# Editing a minibinder against ribosome-recycling factor

The starting design was a 66-residue, three-helix minibinder set against ribosome-recycling factor from the Patescibacteria group. Every structure and binding effect described here was predicted by computation, not measured.

Target sequence: MSYQFVQFSQRADKTLDFIRGDVAQLRTGRASAQMLDIVSVEAYGTRMKVNELANISVPDPGMLVVTPWDKSLLPTIEKAIASSGLNLHPVVDGTIIRIVVPPLTEERRKELVKLLHQKIEAGRVMMRSVRTDAKKEIEDQEGQAGVSEDMIKADLETLEKKVKEYMEKIDALSADKEKELMTV

Starting binder sequence: SEEEKEKLRRQARKLLRALVKRFKDDDEAYNYFKANLDKVRAKPDEYPVALVAFEMFIEEYEKENQ

Co-folded model of the target and the binder:
Amino acid sequence: MSYQFVQFSQRADKTLDFIRGDVAQLRTGRASAQMLDIVSVEAYGTRMKVNELANISVPDPGMLVVTPWDKSLLPTIEKAIASSGLNLHPVVDGTIIRIVVPPLTEERRKELVKLLHQKIEAGRVMMRSVRTDAKKEIEDQEGQAGVSEDMIKADLETLEKKVKEYMEKIDALSADKEKELMTV
Amino acid sequence: SEEEKEKLRRQARKLLRALVKRFKDDDEAYNYFKANLDKVRAKPDEYPVALVAFEMFIEEYEKENQ
Repeated sequence: MSYQFVQFSQRADKTLDFIRGDVAQLRTGRASAQMLDIVSVEAYGTRMKVNELANISVPDPGMLVVTPWDKSLLPTIEKAIASSGLNLHPVVDGTIIRIVVPPLTEERRKELVKLLHQKIEAGRVMMRSVRTDAKKEIEDQEGQAGVSEDMIKADLETLEKKVKEYMEKIDALSADKEKELMTV
Repeated sequence: SEEEKEKLRRQARKLLRALVKRFKDDDEAYNYFKANLDKVRAKPDEYPVALVAFEMFIEEYEKENQ
């Protein structure tokens, strides 16, 4: 019986999602609809994304406008954006929500790149911990009925391949965000 | 207008695709939509997209299960 990688994949996926959310907190200074991708809105008995409940527009680089499809969602969406940790201050204006996004200074941009690298390295450490736990779980199969040393070796090789894939995804996240931060 | 009705139906389909994923299966989604349909119907100006979405799903579900 081989190791069940479903649990590893679930832990690694959760770690990757945490890294995505942590990195998304680094504001780029230009308004984009994607800024709101991490916002979770409690609506219709479940948690949904802003773009599943509203139209998001960017009338100029310093402003987001959110237009809920159903007007009753205005207070719910406003509160979700305000409490999201993005340091955004939504303002309800009739049937829309306006969000001002002030531009970044050069000094702030450099600071955000430094913070990005710190967050990415912290994310790599978290992924290595997931790997370490999985490695121990694979090795702990030794001595169980039907588990050979060759099965353990194969499982460890599979683990290393999967970890490499997740590290590449982390590297891609870092590269994409750095490019975004360096764009004026 | 017909443009507004078509926009409303497009929004409702988008809402349904996102919302149905959040339930265990179609049976659970149906039970939720059915239980909340009267609430949404009572305030159609406040929930126009949800009203269309719930009615569309319920109609299709009942058609397939009759």

Along binder helix 1, Q11 and K14 lay against target W69, L15 and L19 covered target Y44 and M48, and A18 and R22 met target E52. From helix 2, Y32 reached the target's Y44–G45 loop. The binder's loop residues E46 and Y47 sat by target S72, while V49 and A50, early in helix 3, hydrogen-bonded through their backbones to target D70.

## Round 1: R9E, Q11P, Y32F

Together, R9E, Q11P and Y32F ranked worse than the start. The variant could not be placed reliably, so any explanation rests on the old contacts. Phenylalanine lacks the hydroxyl with which binder Y32 could bond to the backbone of target Y44 and G45, and proline may have distorted helix 1. Binder R9 had made no steady contact.

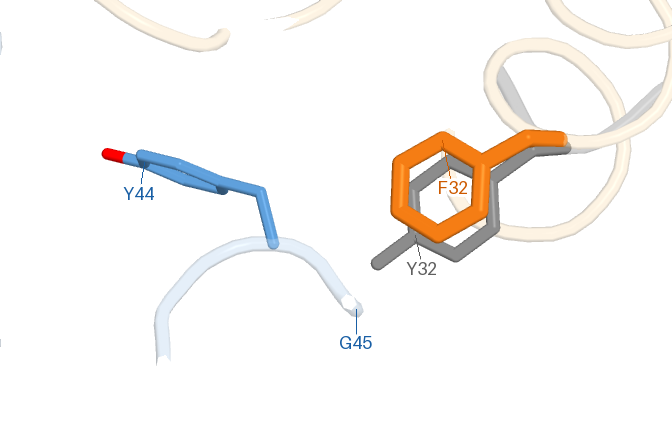
Y32F is overlaid on the earlier pose beside target Y44 and G45, with the old side chain gray, the new one orange and target residues blue. Each close-up shows one of several predicted models, with close polar atoms joined by dashes; the text follows the consensus of the predictions, so the two can differ.

## Round 2: L15Y, E46H, Y47R

L15Y, E46H and Y47R were predicted to diminish binding sharply. No dependable pose emerged. Tyrosine may have been too bulky where binder L15 had fitted against target Y44 and M48, although both loop edits also altered residues touching target S72.

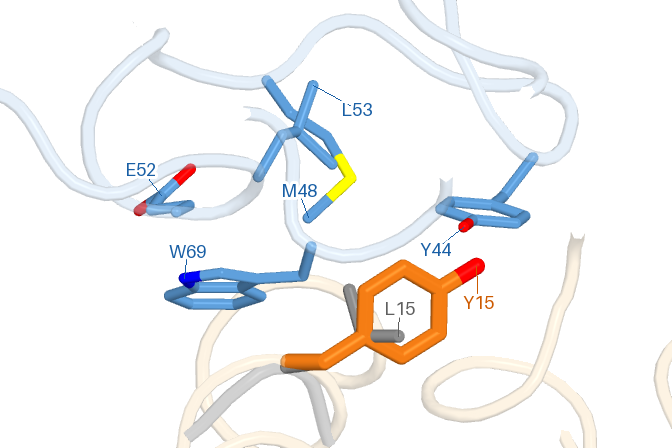
L15Y is overlaid on the earlier pose among target Y44, M48, E52, L53 and W69.

## Round 3: Y47E

On its own, Y47E ranked worse. Binder Y47 had rested against target S72, and the variant's placement was uncertain. A new negative charge might have been repelled by nearby target D70.

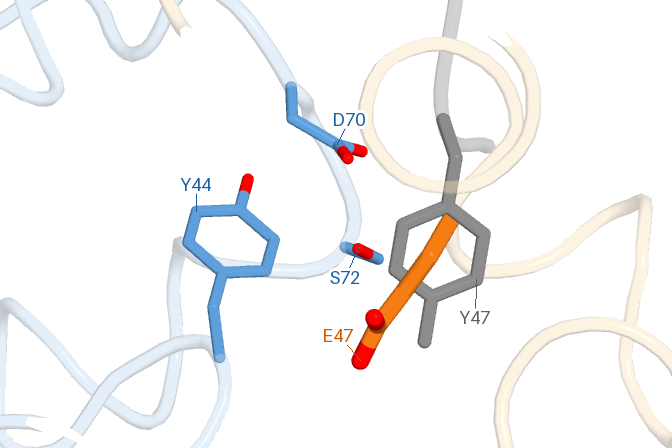
Y47E is shown with target Y44, D70 and S72.

## Round 4: Q11P, K14A, A50V

The combination of Q11P, K14A and A50V ranked far worse. It had no well-defined pose. Both helix 1 edits replaced side chains lying on target W69, while branched valine may have crowded the spot where binder A50 met target Y44 and D70.

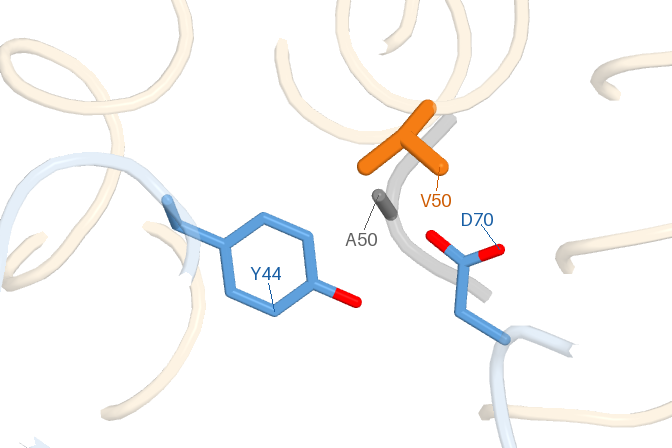
A50V is shown with target Y44 and D70.

## Round 5: K14A

K14A alone was predicted to diminish binding. Binder K14 had lain against the ring of target W69 and hydrogen-bonded to the backbone of target N51. Although the new geometry was unresolved, alanine was probably too short for either role. The larger loss in round 4 suggested that Q11P, A50V or both had done additional harm.

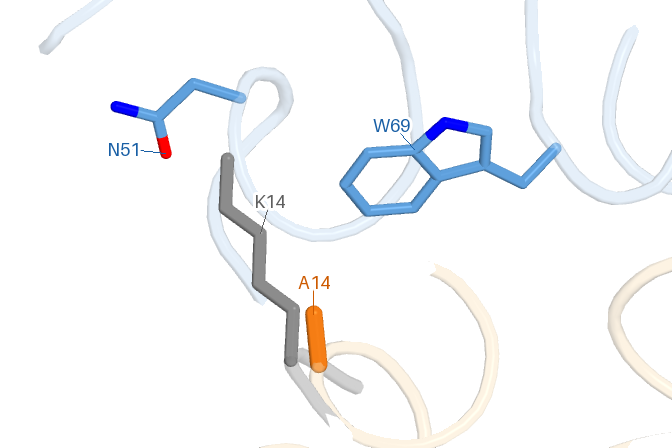
K14A is shown with target N51 and W69.

## Round 6: D26P, Y47F, P48A

With D26P, Y47F and P48A, the design ranked worse. Binder D26 had lacked a steady partner, Y47 had touched target S72, and P48 had only grazed target D70. Losing that proline may have loosened the start of helix 3, but without a trustworthy pose the cause stayed open.

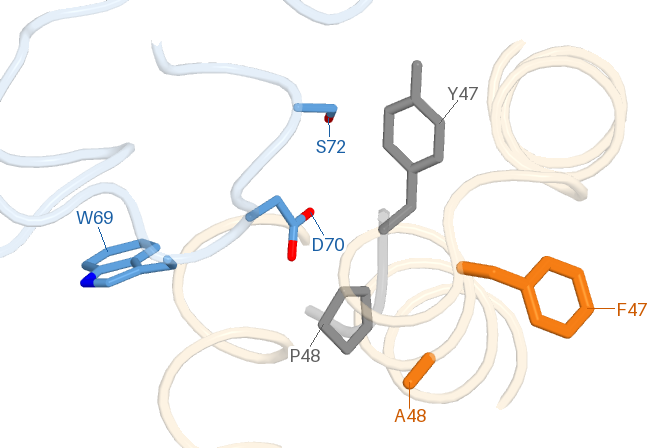
Y47F and P48A are overlaid on the earlier pose near target W69, D70 and S72.

## Round 7: A18E, R22T, F54Y

A18E, R22T and F54Y diminished predicted binding. The variant's position was unclear, but charge offered a plausible reason: threonine could not keep binder R22's salt bridge to target E52, and A18E put an acid beside that same glutamate. Binder F54 had made only glancing contact with target Y44.

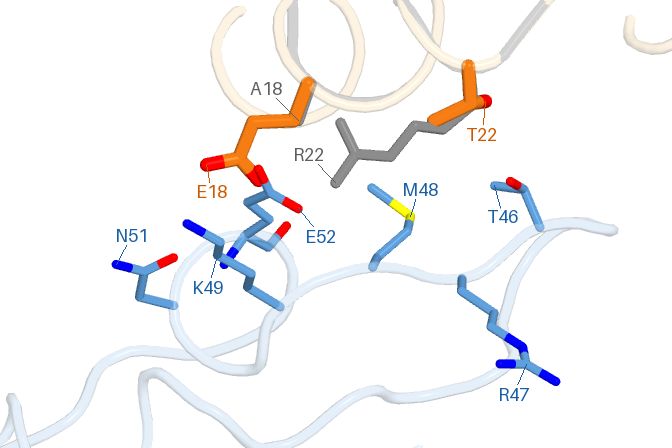
R22T and A18E are overlaid on the earlier pose near target T46, R47, M48 and E52.

## Round 8: Y47S

The single edit Y47S was predicted to boost binding, and this variant replaced the start as the working design. Where tyrosine had simply leaned on target S72, serine hydrogen-bonded to it and also nestled against target D70. A small, neutral hydroxyl side chain apparently suited this polar spot better than a large ring or the glutamate of round 3. The gain came even though binder Y32 lost its bond to the backbone of target Y44.

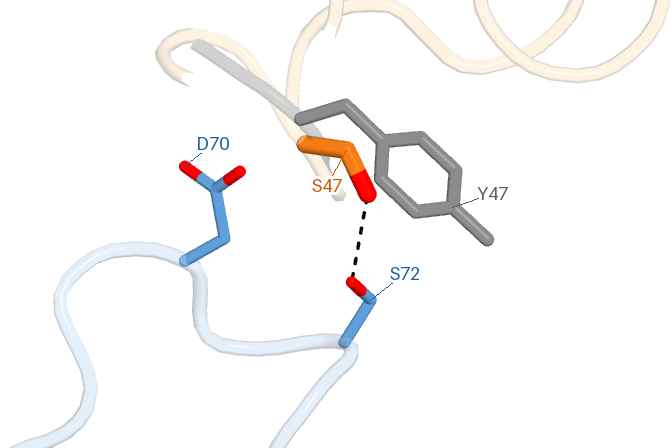
Y47S is shown with target D70 and S72.

## Round 9: L19M, S47Y, V49G

L19M, S47Y and V49G ranked far worse than the new working design. No reliable arrangement was found. Besides undoing the serine edit, the variant removed the binder V49 side chain that had touched target W69 and D70, and glycine may have destabilized helix 3. Methionine's effect beside target Y44 and M48 could not be separated out.

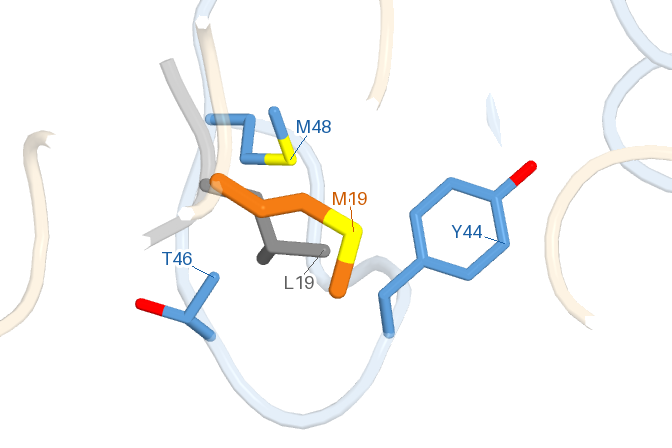
L19M is shown with target Y44, T46 and M48.

## Round 10: R22E

R22E by itself was predicted to diminish binding greatly. Binder R22 had touched target T46, hydrogen-bonded to the backbone of target R47 and formed a salt bridge with target E52. The variant had no settled pose, but reversing the charge probably turned attraction into repulsion while also sacrificing arginine's reach.

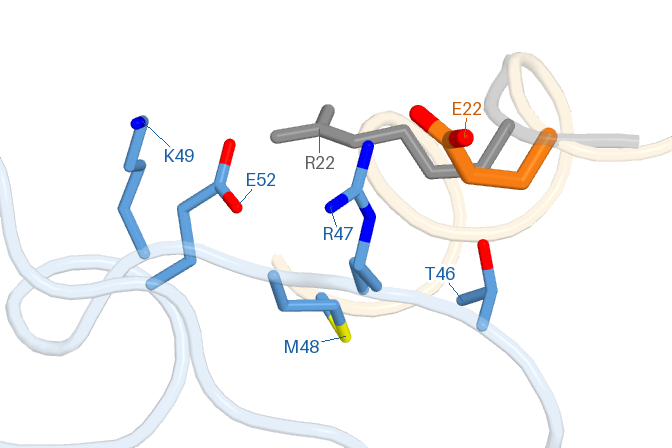
R22E is shown with target T46, R47, M48, K49 and E52.

## Round 11: L19I, R22Q, S47Y

Combining L19I, R22Q and S47Y gave a design that ranked far worse. Its contacts could not be read with confidence. Neutral glutamine could not preserve the salt bridge to target E52, and tyrosine had already ranked below serine at binder position 47. Isoleucine's different branching may also have fitted target Y44 and M48 less well.

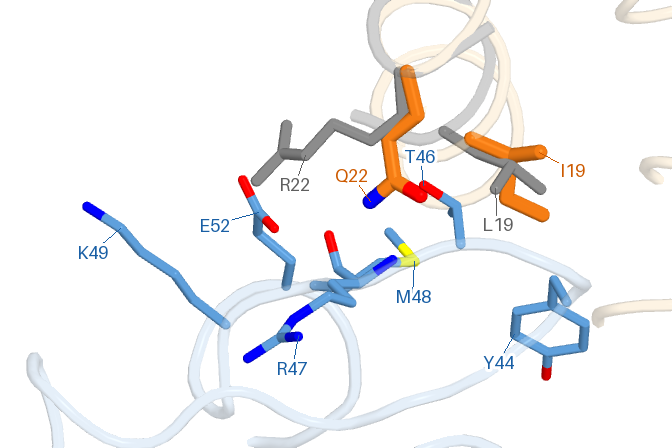
R22Q and L19I are overlaid on the earlier pose near target Y44, T46, R47, M48 and E52.

## Round 12: F23I, E46D, P48F

Predicted binding diminished steeply with F23I, E46D and P48F. Binder F23 and P48 had only brushed target Y44 and D70, respectively, and E46 had bonded to target S72 through its backbone, so side-chain contacts explained little. The edits at 46 and 48 might have reshaped the binder loop, but the model was too uncertain to tell.

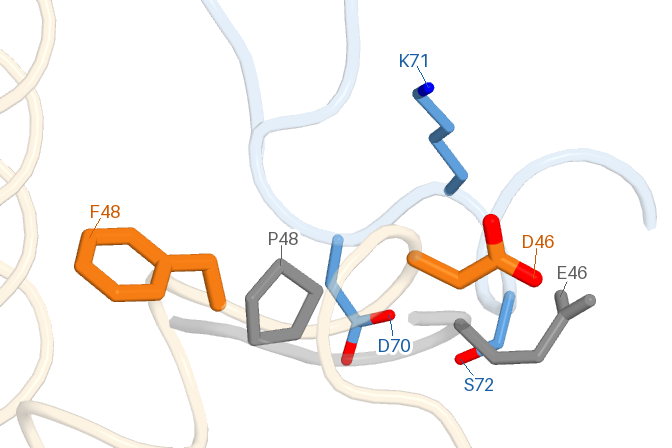
E46D and P48F are shown with target D70, K71 and S72.

## Round 13: F23Y, Y32W, D45E

F23Y, Y32W and D45E ranked better, and all three entered the working design. Binder Y23, with its added hydroxyl, hydrogen-bonded to the backbone of target Y44. Binder W32 still covered target Y44 and G45 but gave up tyrosine's bond to the G45 backbone.

Binder E45, like the aspartate before it, scarcely reached target K71, although neighboring E46 gained packing and a salt bridge there. Either the new backbone bond or the charge pair could have helped, and no single edit could be credited.

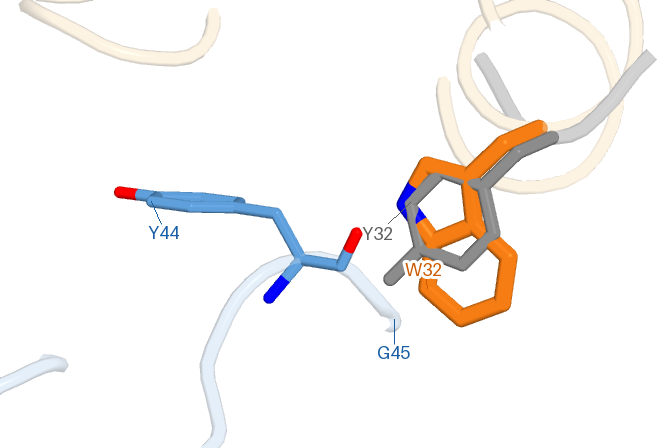
Y32W is shown with target Y44 and G45.

## Round 14: Q11H, D26P, E60Q

Q11H, D26P and E60Q were predicted to boost binding and were carried forward. Binder Q11 had by now kept only faint contact with target W69, whereas histidine settled against it, plausibly because one flat ring suits another. Binder positions 26 and 60 had no steady target partner before or after. Elsewhere, binder Y23 gained contact with target T46, and E46 stopped packing against target K71. Histidine offered the most direct explanation but was not tested alone.

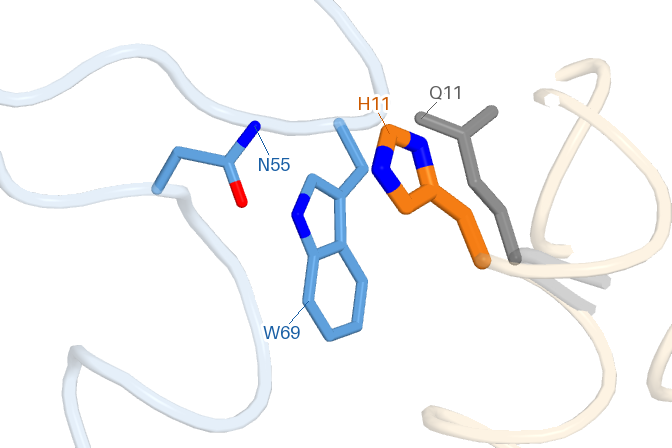
Q11H is shown with target N55 and W69.

## Round 15: H11Y, K21R, E46L

H11Y, K21R and E46L ranked far worse, leaving the working design unchanged. The variant could not be positioned with any certainty. Tyrosine may have been too large beside target W69, or leucine may have unsettled the binder loop that bonded to target S72. Binder K21 had merely skimmed target E52.

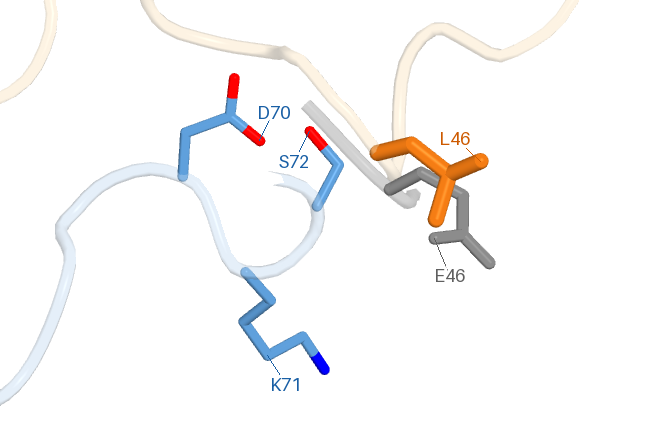
E46L is shown with target D70, K71 and S72.

## The final design

The best design came from round 14 and carried Q11H, F23Y, D26P, Y32W, D45E, Y47S and E60Q. It ranked far better than the start, and its interface was predicted with confidence.

Final binder sequence: SEEEKEKLRRHARKLLRALVKRYKDPDEAYNWFKANLDKVRAKPEESPVALVAFEMFIEQYEKENQ

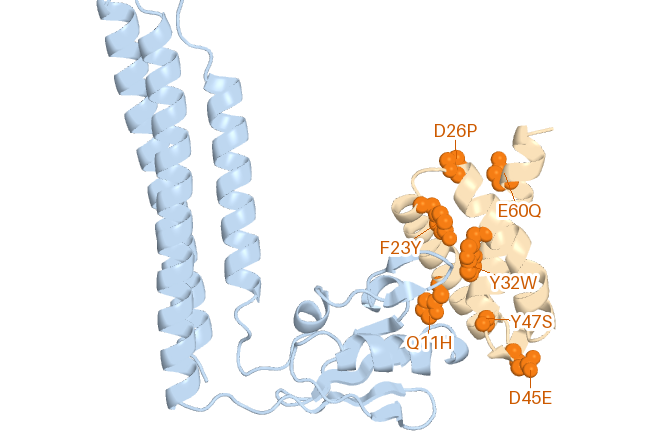
The whole final complex is shown with the target pale blue, the binder pale orange and side chains that differ from the start as orange spheres.

## What this target wants from a binder

The predictions favored nonpolar cover for target Y44, supplied by binder L15, L19, W32, A50 and F54, with L19 also meeting target M48. Target W69 was flanked by binder H11, K14, L15 and V49, and the long lysine at 14 was preferred to alanine.

Around these patches, they favored specific polar partners: arginine at binder position 22 for target E52, tyrosine at 23 for the backbone of target Y44 and G45, and a small serine at 47 for target S72. The backbone of binder E46 bonded to target S72, and those of V49 and A50 to target D70, so the shape of this stretch appeared worth preserving.

The clearest things to avoid, each tested alone, were glutamate at binder position 22 or 47 and alanine at 14. Proline at 11, extra bulk at 15 or 50, glycine at 49 and replacements at 19, 46 or 48 were disfavored only alongside other edits, so those cautions remained tentative.